How does a small helical protein grip a surface where charged and oily side chains sit side by side? That is the problem posed by this site on the archaeal hydrogenase 3 maturation endopeptidase HyCI. Glutamate and arginine lie among proline, methionine, isoleucine and tyrosine, and covering a charge without offering it a partner generally costs energy.

The target: MMNLDELAALLTDRSVIVGVGNDIKGDDAVGPMIAAALSSRFTTFDGATVPEAYIPAIREQAPDIVVFIDAARMGGSPGSVGIFTRSEVGGTLFSTHSMPLSTMARYLEGEVGCTVYIIGIEPKSFGFGEPISPEVGQSAQSIITIFGGKNVR

The starting minibinder, 77 residues long: MLEEFFNVIKKELNVDDEEKLRKIIKEAREDVKTKNQTDEDKAEIFILTVIRQLFEEGMIPDDEKADKLMEKLMELI

Predicted complex (target, then binder):
């Protein structure tokens, strides 16, 4: 399985990051939060709960790589991070909200000619109005630091 | 054309709860109406939205069925 440093090494200024999730439901905000934090380094989209609405805009970017970031149940402890290709998600990644990411990834790769990666972050809770949990927040900060280089500027 | 989508989905997924399926299709159509995009892009987004909502409701049994349904629905536009 690829780690965060390996994925970061593949990203270019053509790469696109799409955050997925409902930003008022606790840890479901993690994808959009990471995307917002990386917007100075990459073209990013806050896909919210309707990432499909951004497919035309993603296509216009002609990206080499698209990374979806999403809360996902993977059987790990809260804050666990998994990185998946389309073939690795091949029917078994359980997103905690409702996008069939394997199908969307296949569609994008066929329509755009990009490579799609999915970062799943194991949630602790999705309470309405709750902040991101400490465990998930720590994992989000690690991703922001690694993908953004130095988190000091 | 919405009825064609309904019939394809009902057949492919063996949907029993037709009212639930119609609600999903109606809500996806309402979602896409508010978007500032071309009619072609709206049709694409509509199909993807329907598939997402079907997946949310546990109505798609596996990814292979999702992929096949995607293919069939995209052929209608």
């Amino acid at each position: 399985m690829m780690n965060l440093d390996e994925l970061a090494a593949l990203l270019t200024d053509r790469s696109v990051i799409v955050g997925v999730g409902n930003d008022i439901k606790g840890d479901d905000a993690v994808g959009p939060m990471i995307a917002a934090a990386l917007s100075s380094r990459f073209t990013t989209f806050d896909g919210a709960t309707v990432p499909e609405a951004y497919i035309p805009a993603i296509r216009e970017q002609a990206p080499d790589i698209v990374v979806f970031i999403d809360a996902a149940r993977m059987g790990g402890s809260p804050g666990s991070v998994g990185i998946f290709t389309r073939s690795e998600v091949g029917g078994t990644l359980f997103s905690t909200h409702s996008m069939p990411l394997s199908t969307m990834a296949r569609y994008l790769e066929g329509e755009v000619g990009c490579t799609v990666y999915i970062i799943g972050i194991e949630p602790k809770s999705f309470g309405f109005g709750e902040p991101i949990s400490p465990e998930v927040g720590q994992s989000a900060q690690s991703i922001i630091t690694i993908f953004g280089g130095k988190n000091v500027r | 054309m919405l009825e064609e989508f309904f019939n394809v989905i009902k057949k492919e997924l063996n949907v029993d709860d037709e009212e639930k399926l119609r609600k999903i299709i109606k809500e996806a159509r309402e979602d896409v109406k508010t978007k500032n995009q071309t009619d072609e892009d709206k049709a694409e987004i509509f199909i993807l939205t329907v598939i997402r909502q079907l997946f949310e409701e546990g109505m798609i049994p596996d990814d292979e069925k999702a992929d096949k349904l995607m293919e069939k629905l995209m052929e209608l536009i």

Every structure and outcome here is computed by a predictive model, and none is measured in the lab.

The binder meets the target with its third and fourth helices. Each mutant is built on, and compared with, the best design so far, called the working design.

## Mutant 1: Two acids in helix 3

Q: Does the binder attach better after Asp41Glu/Glu56Gln?

A: No, predicted binding is about as before, and the starting design stays. The longer acid at 41 still rests on target Pro56. Binder Gln56 trades a hydrogen bond with target Ser98 for one with the backbone of target His97, apparently an even exchange.

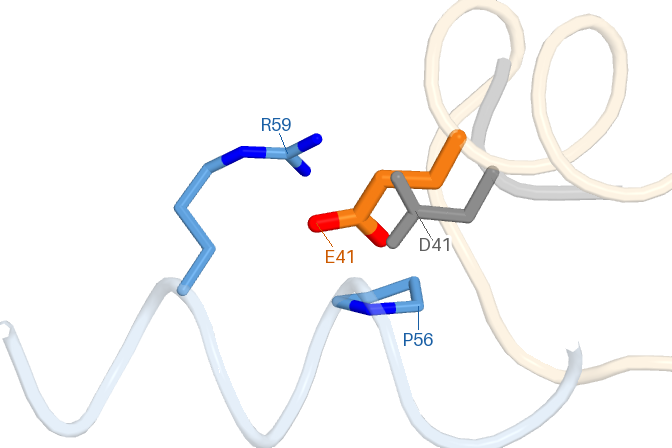
Asp41Glu beside target Pro56 and Arg59, with the old side chain gray, the new one orange and target residues blue. Here and below, any dashes link polar atoms that lie close in one sampled model; the discussion ignores those that don't recur across predictions.

## Mutant 2: Moving an arginine

Q: How does Glu44Arg/Arg52Leu alter recognition of the target?

A: Predicted recognition worsens sharply. Binder Glu44 normally forms a salt bridge with target Arg59, and binder Arg52 with target Glu52. The mutant cannot be placed reliably, plausibly because both charge pairs are gone and Arg44 would face another positive charge.

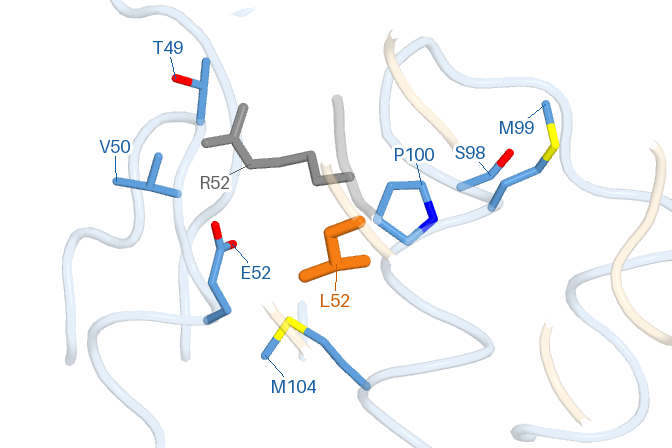
Arg52Leu near target Glu52, Ser98 and Pro100.

## Mutant 3: A hydroxyl and a leucine

Q: Should Phe55Tyr/Asp63Leu be avoided?

A: No, it boosts predicted binding, and both substitutions enter the working design. The ring at 55 shifts from target Ser98 and Pro100 to Met99 and Pro100. Binder Leu63 packs against target Ser102, where the aspartate made a hydrogen bond. More nonpolar contact may explain the gain, though neither change is tested alone.

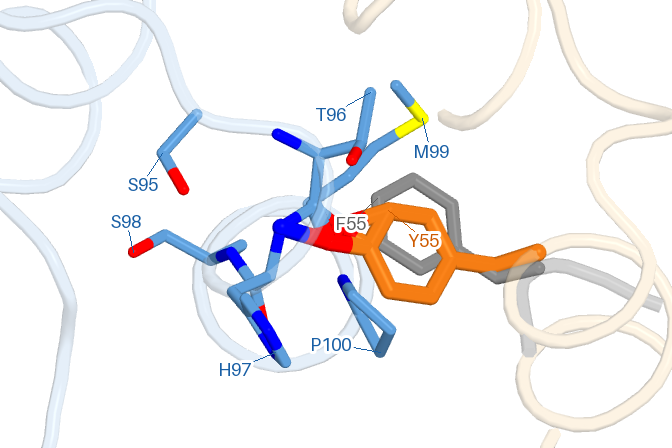
Phe55Tyr beside target Ser98, Met99 and Pro100.

## Mutant 4: Three changes along helix 3

Q: Is attachment stronger with Glu44Asp/Ile45Tyr/Tyr55Glu?

A: No, it is predicted to be far weaker, with no dependable bound arrangement. A shorter acid may struggle to reach target Arg59, and tyrosine may crowd the spot where binder Ile45 meets target Glu52, Ala53 and Pro56. Glutamate at 55 also offers a charge to the target's nonpolar Met99 and Pro100.

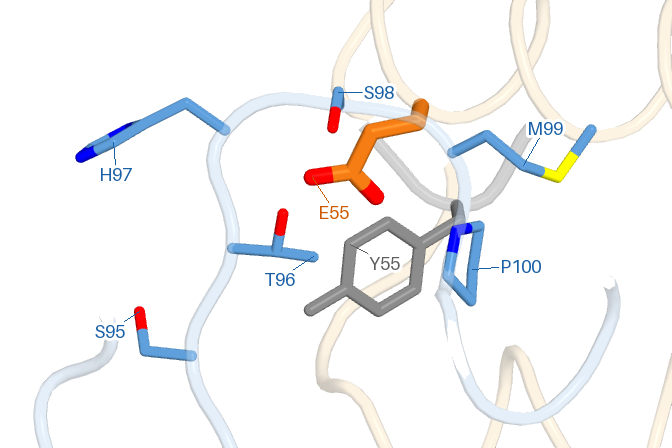
Tyr55Glu near target Met99 and Pro100.

## Mutant 5: Two tryptophans and a leucine

Q: What does Asp41Trp/Arg52Leu/Tyr55Trp do to recognition?

A: Modelled recognition becomes much worse. In the working design, Asp41 pairs with target Arg59, while Arg52 pairs with target Glu52 and hydrogen-bonds to the backbone of target Thr49. Their replacements cannot form salt bridges, a likely cost, though the mutant's position is too uncertain to read new contacts.

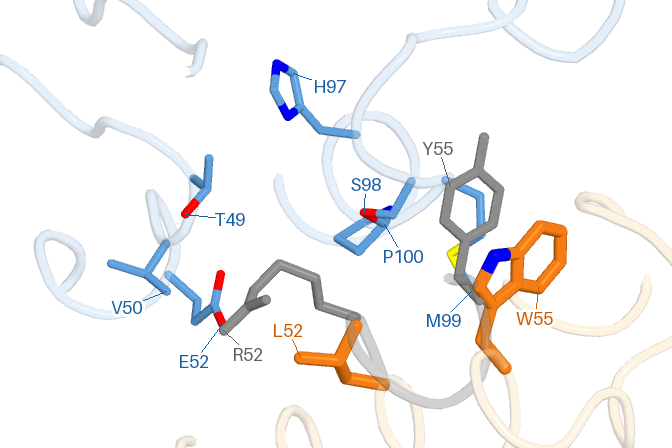
Tyr55Trp and Arg52Leu near target Glu52, Met99 and Pro100.

## Mutant 6: A ring and a proline

Q: Is Arg52Tyr/Asp62Pro one to avoid?

A: Yes, computed binding drops steeply and no clear docking emerges. Tyrosine cannot supply a positive charge to target Glu52. Binder Asp62 has no lasting target contact, but proline could reshape its loop.

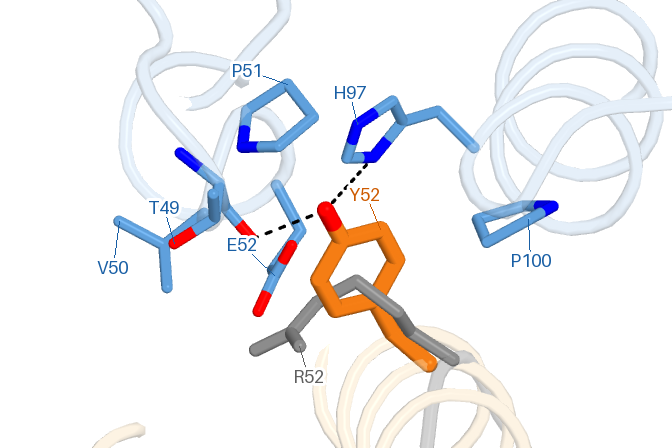
Arg52Tyr near target Thr49, Glu52 and Pro100.

## Mutant 7: Two phenylalanines and an amide

Q: Does Ile45Phe/Leu48Asn/Glu71Phe help the binder attach?

A: No, predicted attachment is far poorer, and the binder's placement is unresolved. Asparagine puts a polar group where binder Leu48 lay against target Glu52 and Tyr107. Phenylalanine may be too bulky at 45, and at 71 it removes a salt bridge to target Arg106.

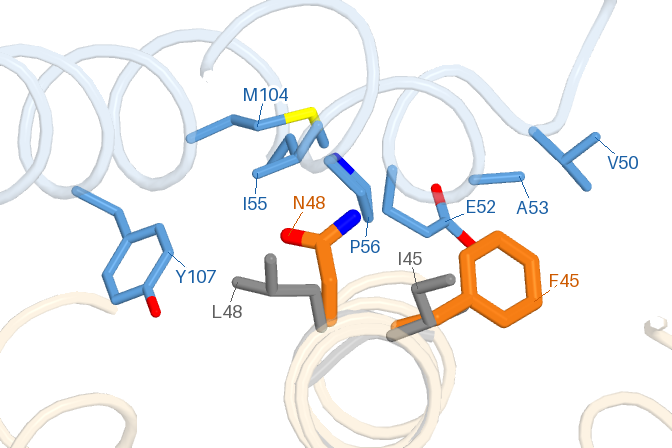
Leu48Asn and Ile45Phe, overlaid on the earlier design's pose, near target Glu52, Pro56 and Tyr107.

## Mutant 8: An amide and a loop aromatic

Q: How does recognition respond to Glu44Gln/Asp62Phe?

A: It worsens greatly in the prediction. Binder Gln44 keeps the packing and hydrogen bond with target Tyr107 but loses the salt bridge to target Arg59. That suggests the charge itself matters, although binder Phe62, which makes no regular target contact, could do indirect harm.

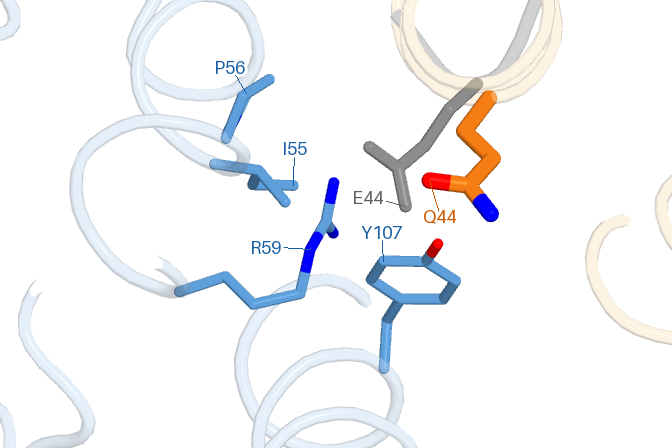
Glu44Gln beside target Arg59 and Tyr107.

## Mutant 9: Hydrocarbons at 44 and 52

Q: Should a designer steer clear of Glu44Phe/Arg52Leu?

A: Yes, expected binding falls a long way, and the model finds no convincing fit. Target Arg59 and Glu52 each lose a charged partner, and extra oily surface apparently cannot compensate.

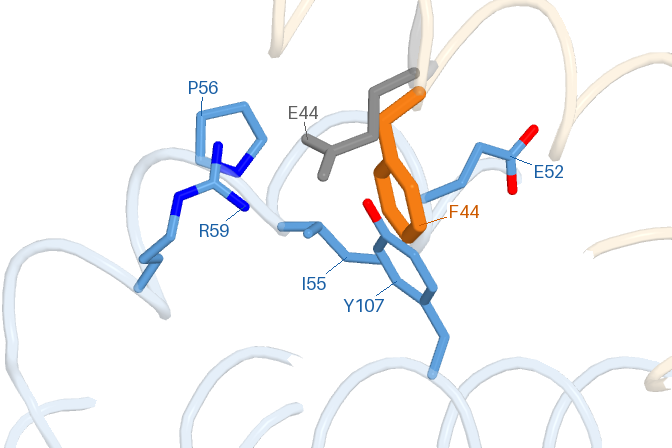
Glu44Phe, overlaid on the earlier design's pose, near target Ile55, Arg59 and Tyr107.

## Mutant 10: A longer acid and a methionine

Q: Does the binder hold on better with Asp41Glu/Arg52Met?

A: No, its predicted hold is much weaker, with no trustworthy geometry. Asp41Glu was part of a neutral pair earlier, so suspicion falls on methionine. It is long and flexible like arginine, but cannot pair with target Glu52 or donate a side-chain hydrogen bond.

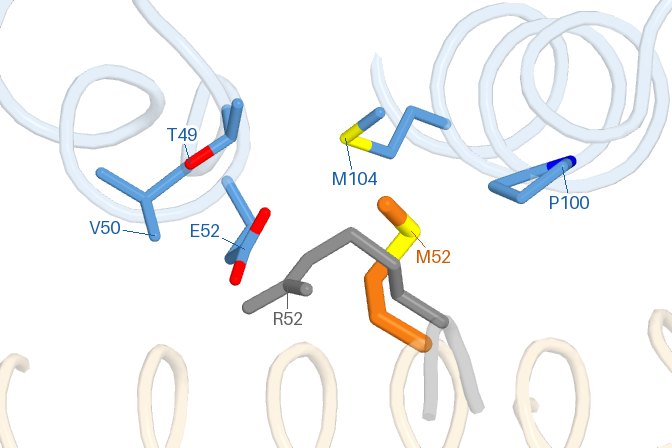
Arg52Met near target Thr49, Glu52 and Pro100.

## Mutant 11: A lysine and a tyrosine

Q: How does Arg52Lys/Asp62Tyr affect recognition?

A: Computed recognition worsens. Lysine keeps the salt bridge to target Glu52 and the backbone bond to target Thr49, but the binder's own Thr49 loses its hydrogen bond and packing with that glutamate. Arginine may organise this cluster better, though binder Tyr62 could contribute from outside the interface.

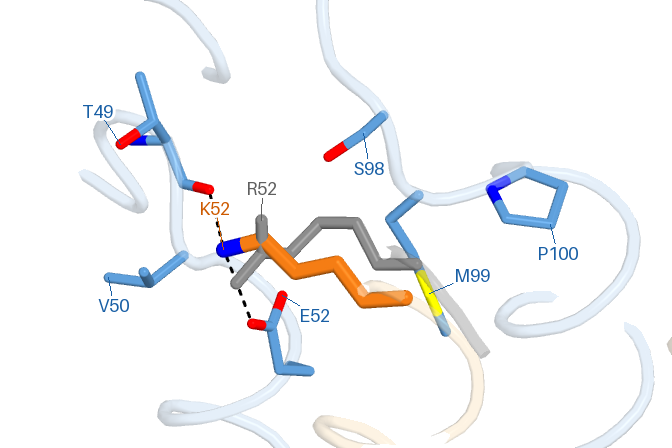
Arg52Lys beside target Thr49, Glu52 and Met99.

## Mutant 12: One change on each contact helix

Q: Should Glu44Trp/Met70Leu be left out?

A: Yes, predicted binding drops heavily, leaving the complex ill defined. Tryptophan removes the charge that faces target Arg59. Leucine may also fail to match binder Met70's reach across target Thr103, Arg106 and Tyr107.

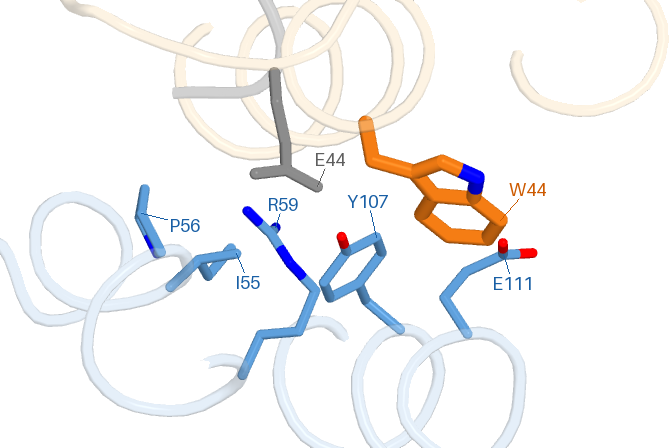
Glu44Trp near target Arg59, Tyr107 and Glu111.

## Mutant 13: A larger ring, a shorter branch

Q: Does Tyr55Trp/Leu63Val tighten attachment?

A: No, the binder is predicted to attach less well. Its Trp55 gains a backbone hydrogen bond at target Ser98 but leaves target Met99, while its Val63 only grazes target Ser102, where leucine packed. Binder Thr49 and Met70 also lose contacts, suggesting a wider shift in fit.

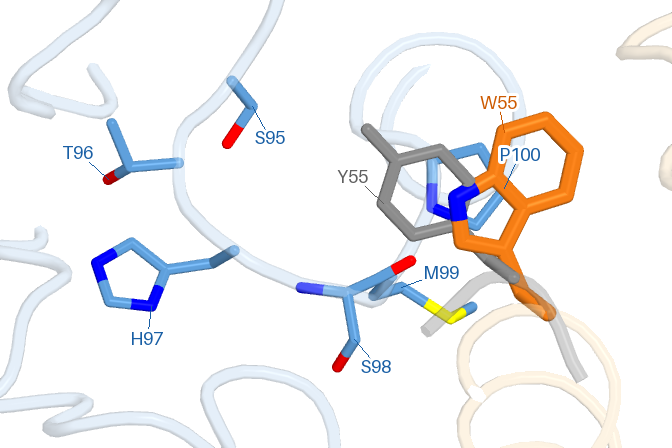
Tyr55Trp beside target Ser98, Met99 and Pro100.

## Mutant 14: An isomer and an alanine

Q: What happens to recognition with Ile60Leu/Glu71Ala?

A: It declines in the model. Neither residue at binder position 60 contacts the target consistently, so the likelier cause is the lost salt bridge from binder Glu71 to target Arg106. Binder Met70 slips off that arginine too.

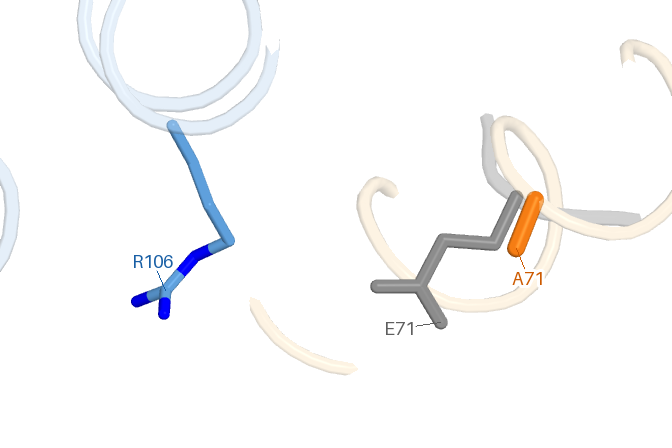
Glu71Ala opposite target Arg106.

## Mutant 15: A loop tyrosine and a valine

Q: Is Lys35Tyr/Ile45Val best avoided?

A: No, predicted binding improves, and both substitutions are carried forward. Binder Tyr35 settles against target Ala53, which lysine only brushed, and binder Gln37 gains a hydrogen bond to that alanine's backbone. The smaller Val45 still touches target Glu52, Ala53 and Pro56. Together they may let the loop draw closer.

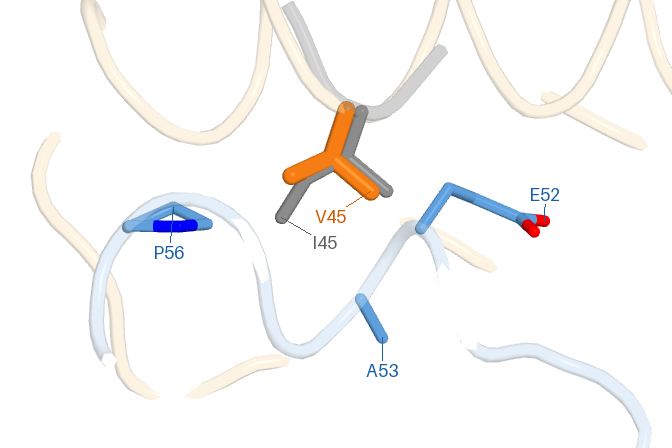
Ile45Val beside target Glu52, Ala53 and Pro56.

## Mutant 16: One carbon less, twice

Q: Does the binder attach more firmly after Ile60Val/Glu71Asp?

A: No, modelled attachment weakens. Binder Asp71 still pairs with target Arg106, and position 60 remains out of steady contact, so the direct contacts do not explain it. Elsewhere, binder Thr49 and Met70 lose packing on target Glu52 and Thr103 respectively, which may matter.

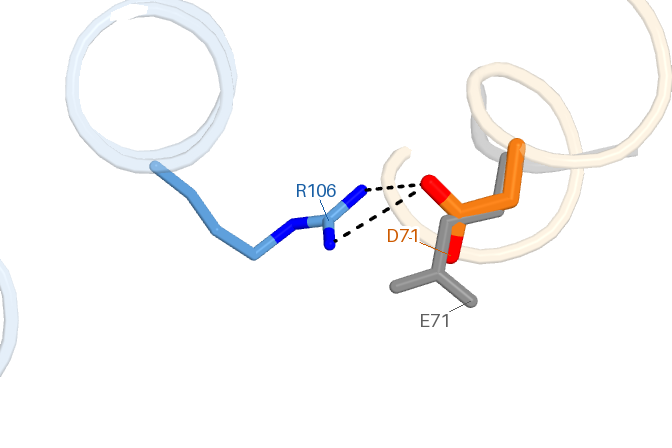
Glu71Asp opposite target Arg106.

## Mutant 17: Changes in three helices

Q: How does Leu2Glu/Leu48Phe/Ala66Ser change recognition?

A: Predicted recognition improves, and all three join the working design. Where leucine touched target Glu52 and Tyr107, binder Phe48 also reaches target Ile55, Thr103 and Met104, apparently filling spare room. Binder Ser66 hydrogen-bonds to target Thr103, which alanine hardly reached, and packs against target Met99. Position 2 makes no steady target contact, and the individual contributions are unknown.

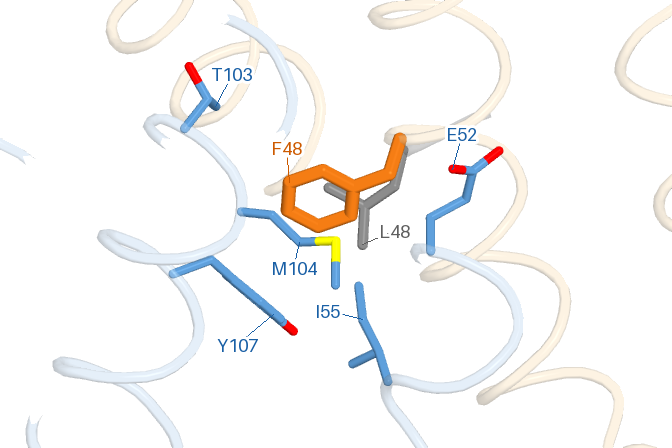
Leu48Phe among target Glu52, Ile55, Thr103, Met104 and Tyr107.

## Mutant 18: Redistributing polarity

Q: Should Asp41Tyr/Glu44Leu/Met70Gln be avoided?

A: Yes, computed binding falls sharply. Positions 41 and 44 keep their packing but lose their salt bridges to target Arg59, and 44 loses its hydrogen bond to target Tyr107. Binder Gln70 keeps target Thr103 but lets go of Arg106 and Tyr107. Both sets of losses probably count.

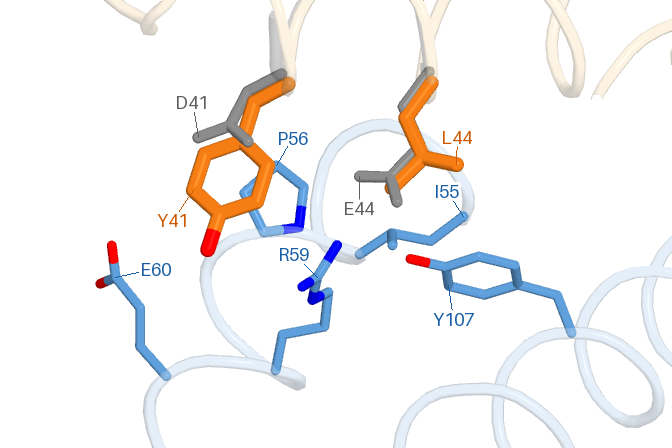
Glu44Leu and Asp41Tyr near target Pro56, Arg59 and Tyr107.

## Mutant 19: An asparagine and a leucine

Q: Is attachment any better with Asp62Asn/Met74Leu?

A: No, it is predicted to be about the same, so the working design stays. Binder Leu74 leans on target Tyr107 as methionine did, and either residue at 62 merely skims target Met99.

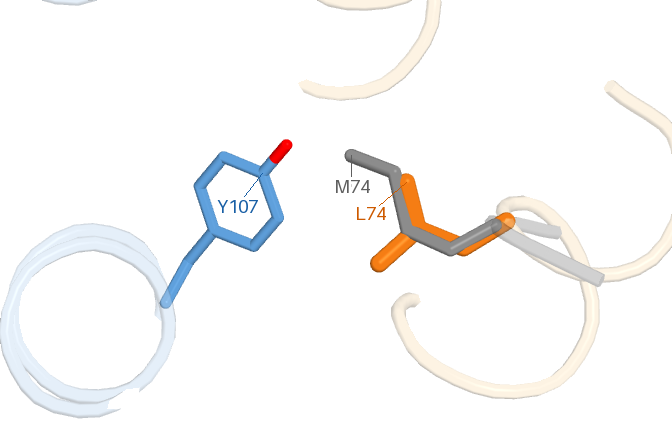
Met74Leu beside target Tyr107.

## What this target wants

The best design is mutant 17, carrying Leu2Glu/Lys35Tyr/Ile45Val/Leu48Phe/Phe55Tyr/Asp63Leu/Ala66Ser. It is predicted to bind far better than the start, with a confidently modelled interface.

Its sequence: MEEEFFNVIKKELNVDDEEKLRKIIKEAREDVKTYNQTDEDKAEVFIFTVIRQLYEEGMIPDLEKSDKLMEKLMELI

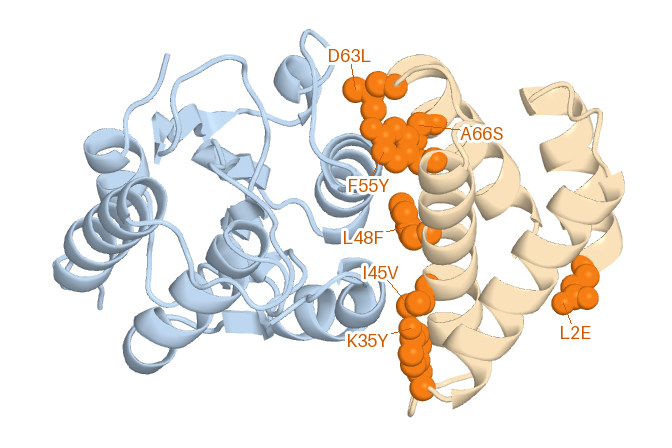
The final complex, with the target pale blue, the binder pale orange and side chains that differ from the start as orange spheres.

The predictions favor matching the site's charges. Binder Glu44 and Asp41 pair with target Arg59, binder Arg52 with target Glu52, and binder Glu71 with target Arg106. Shape seems to matter too, since mutants carrying Asp44, Lys52 or Asp71 keep the charge yet fare worse.

Around these pairs, they favor well-fitted packing: binder Phe48 against target Ile55, Met104 and Tyr107, binder Tyr55 on target Met99 and Pro100, and binder Tyr35 on target Ala53. A compact valine suits 45, leucine suits 63, methionine suits 70, and methionine or leucine serves at 74. Hydrogen bonds from binder Gln37, Thr49, Ser66 and Asp67 complete the interface.

Because the substitutions come in groups, each preference is an inference. The predictions lean against large rings at 45, asparagine at 48, and glutamate or tryptophan at 55. Above all, they argue against giving up the negative charge at binder position 44 or the positive charge at 52.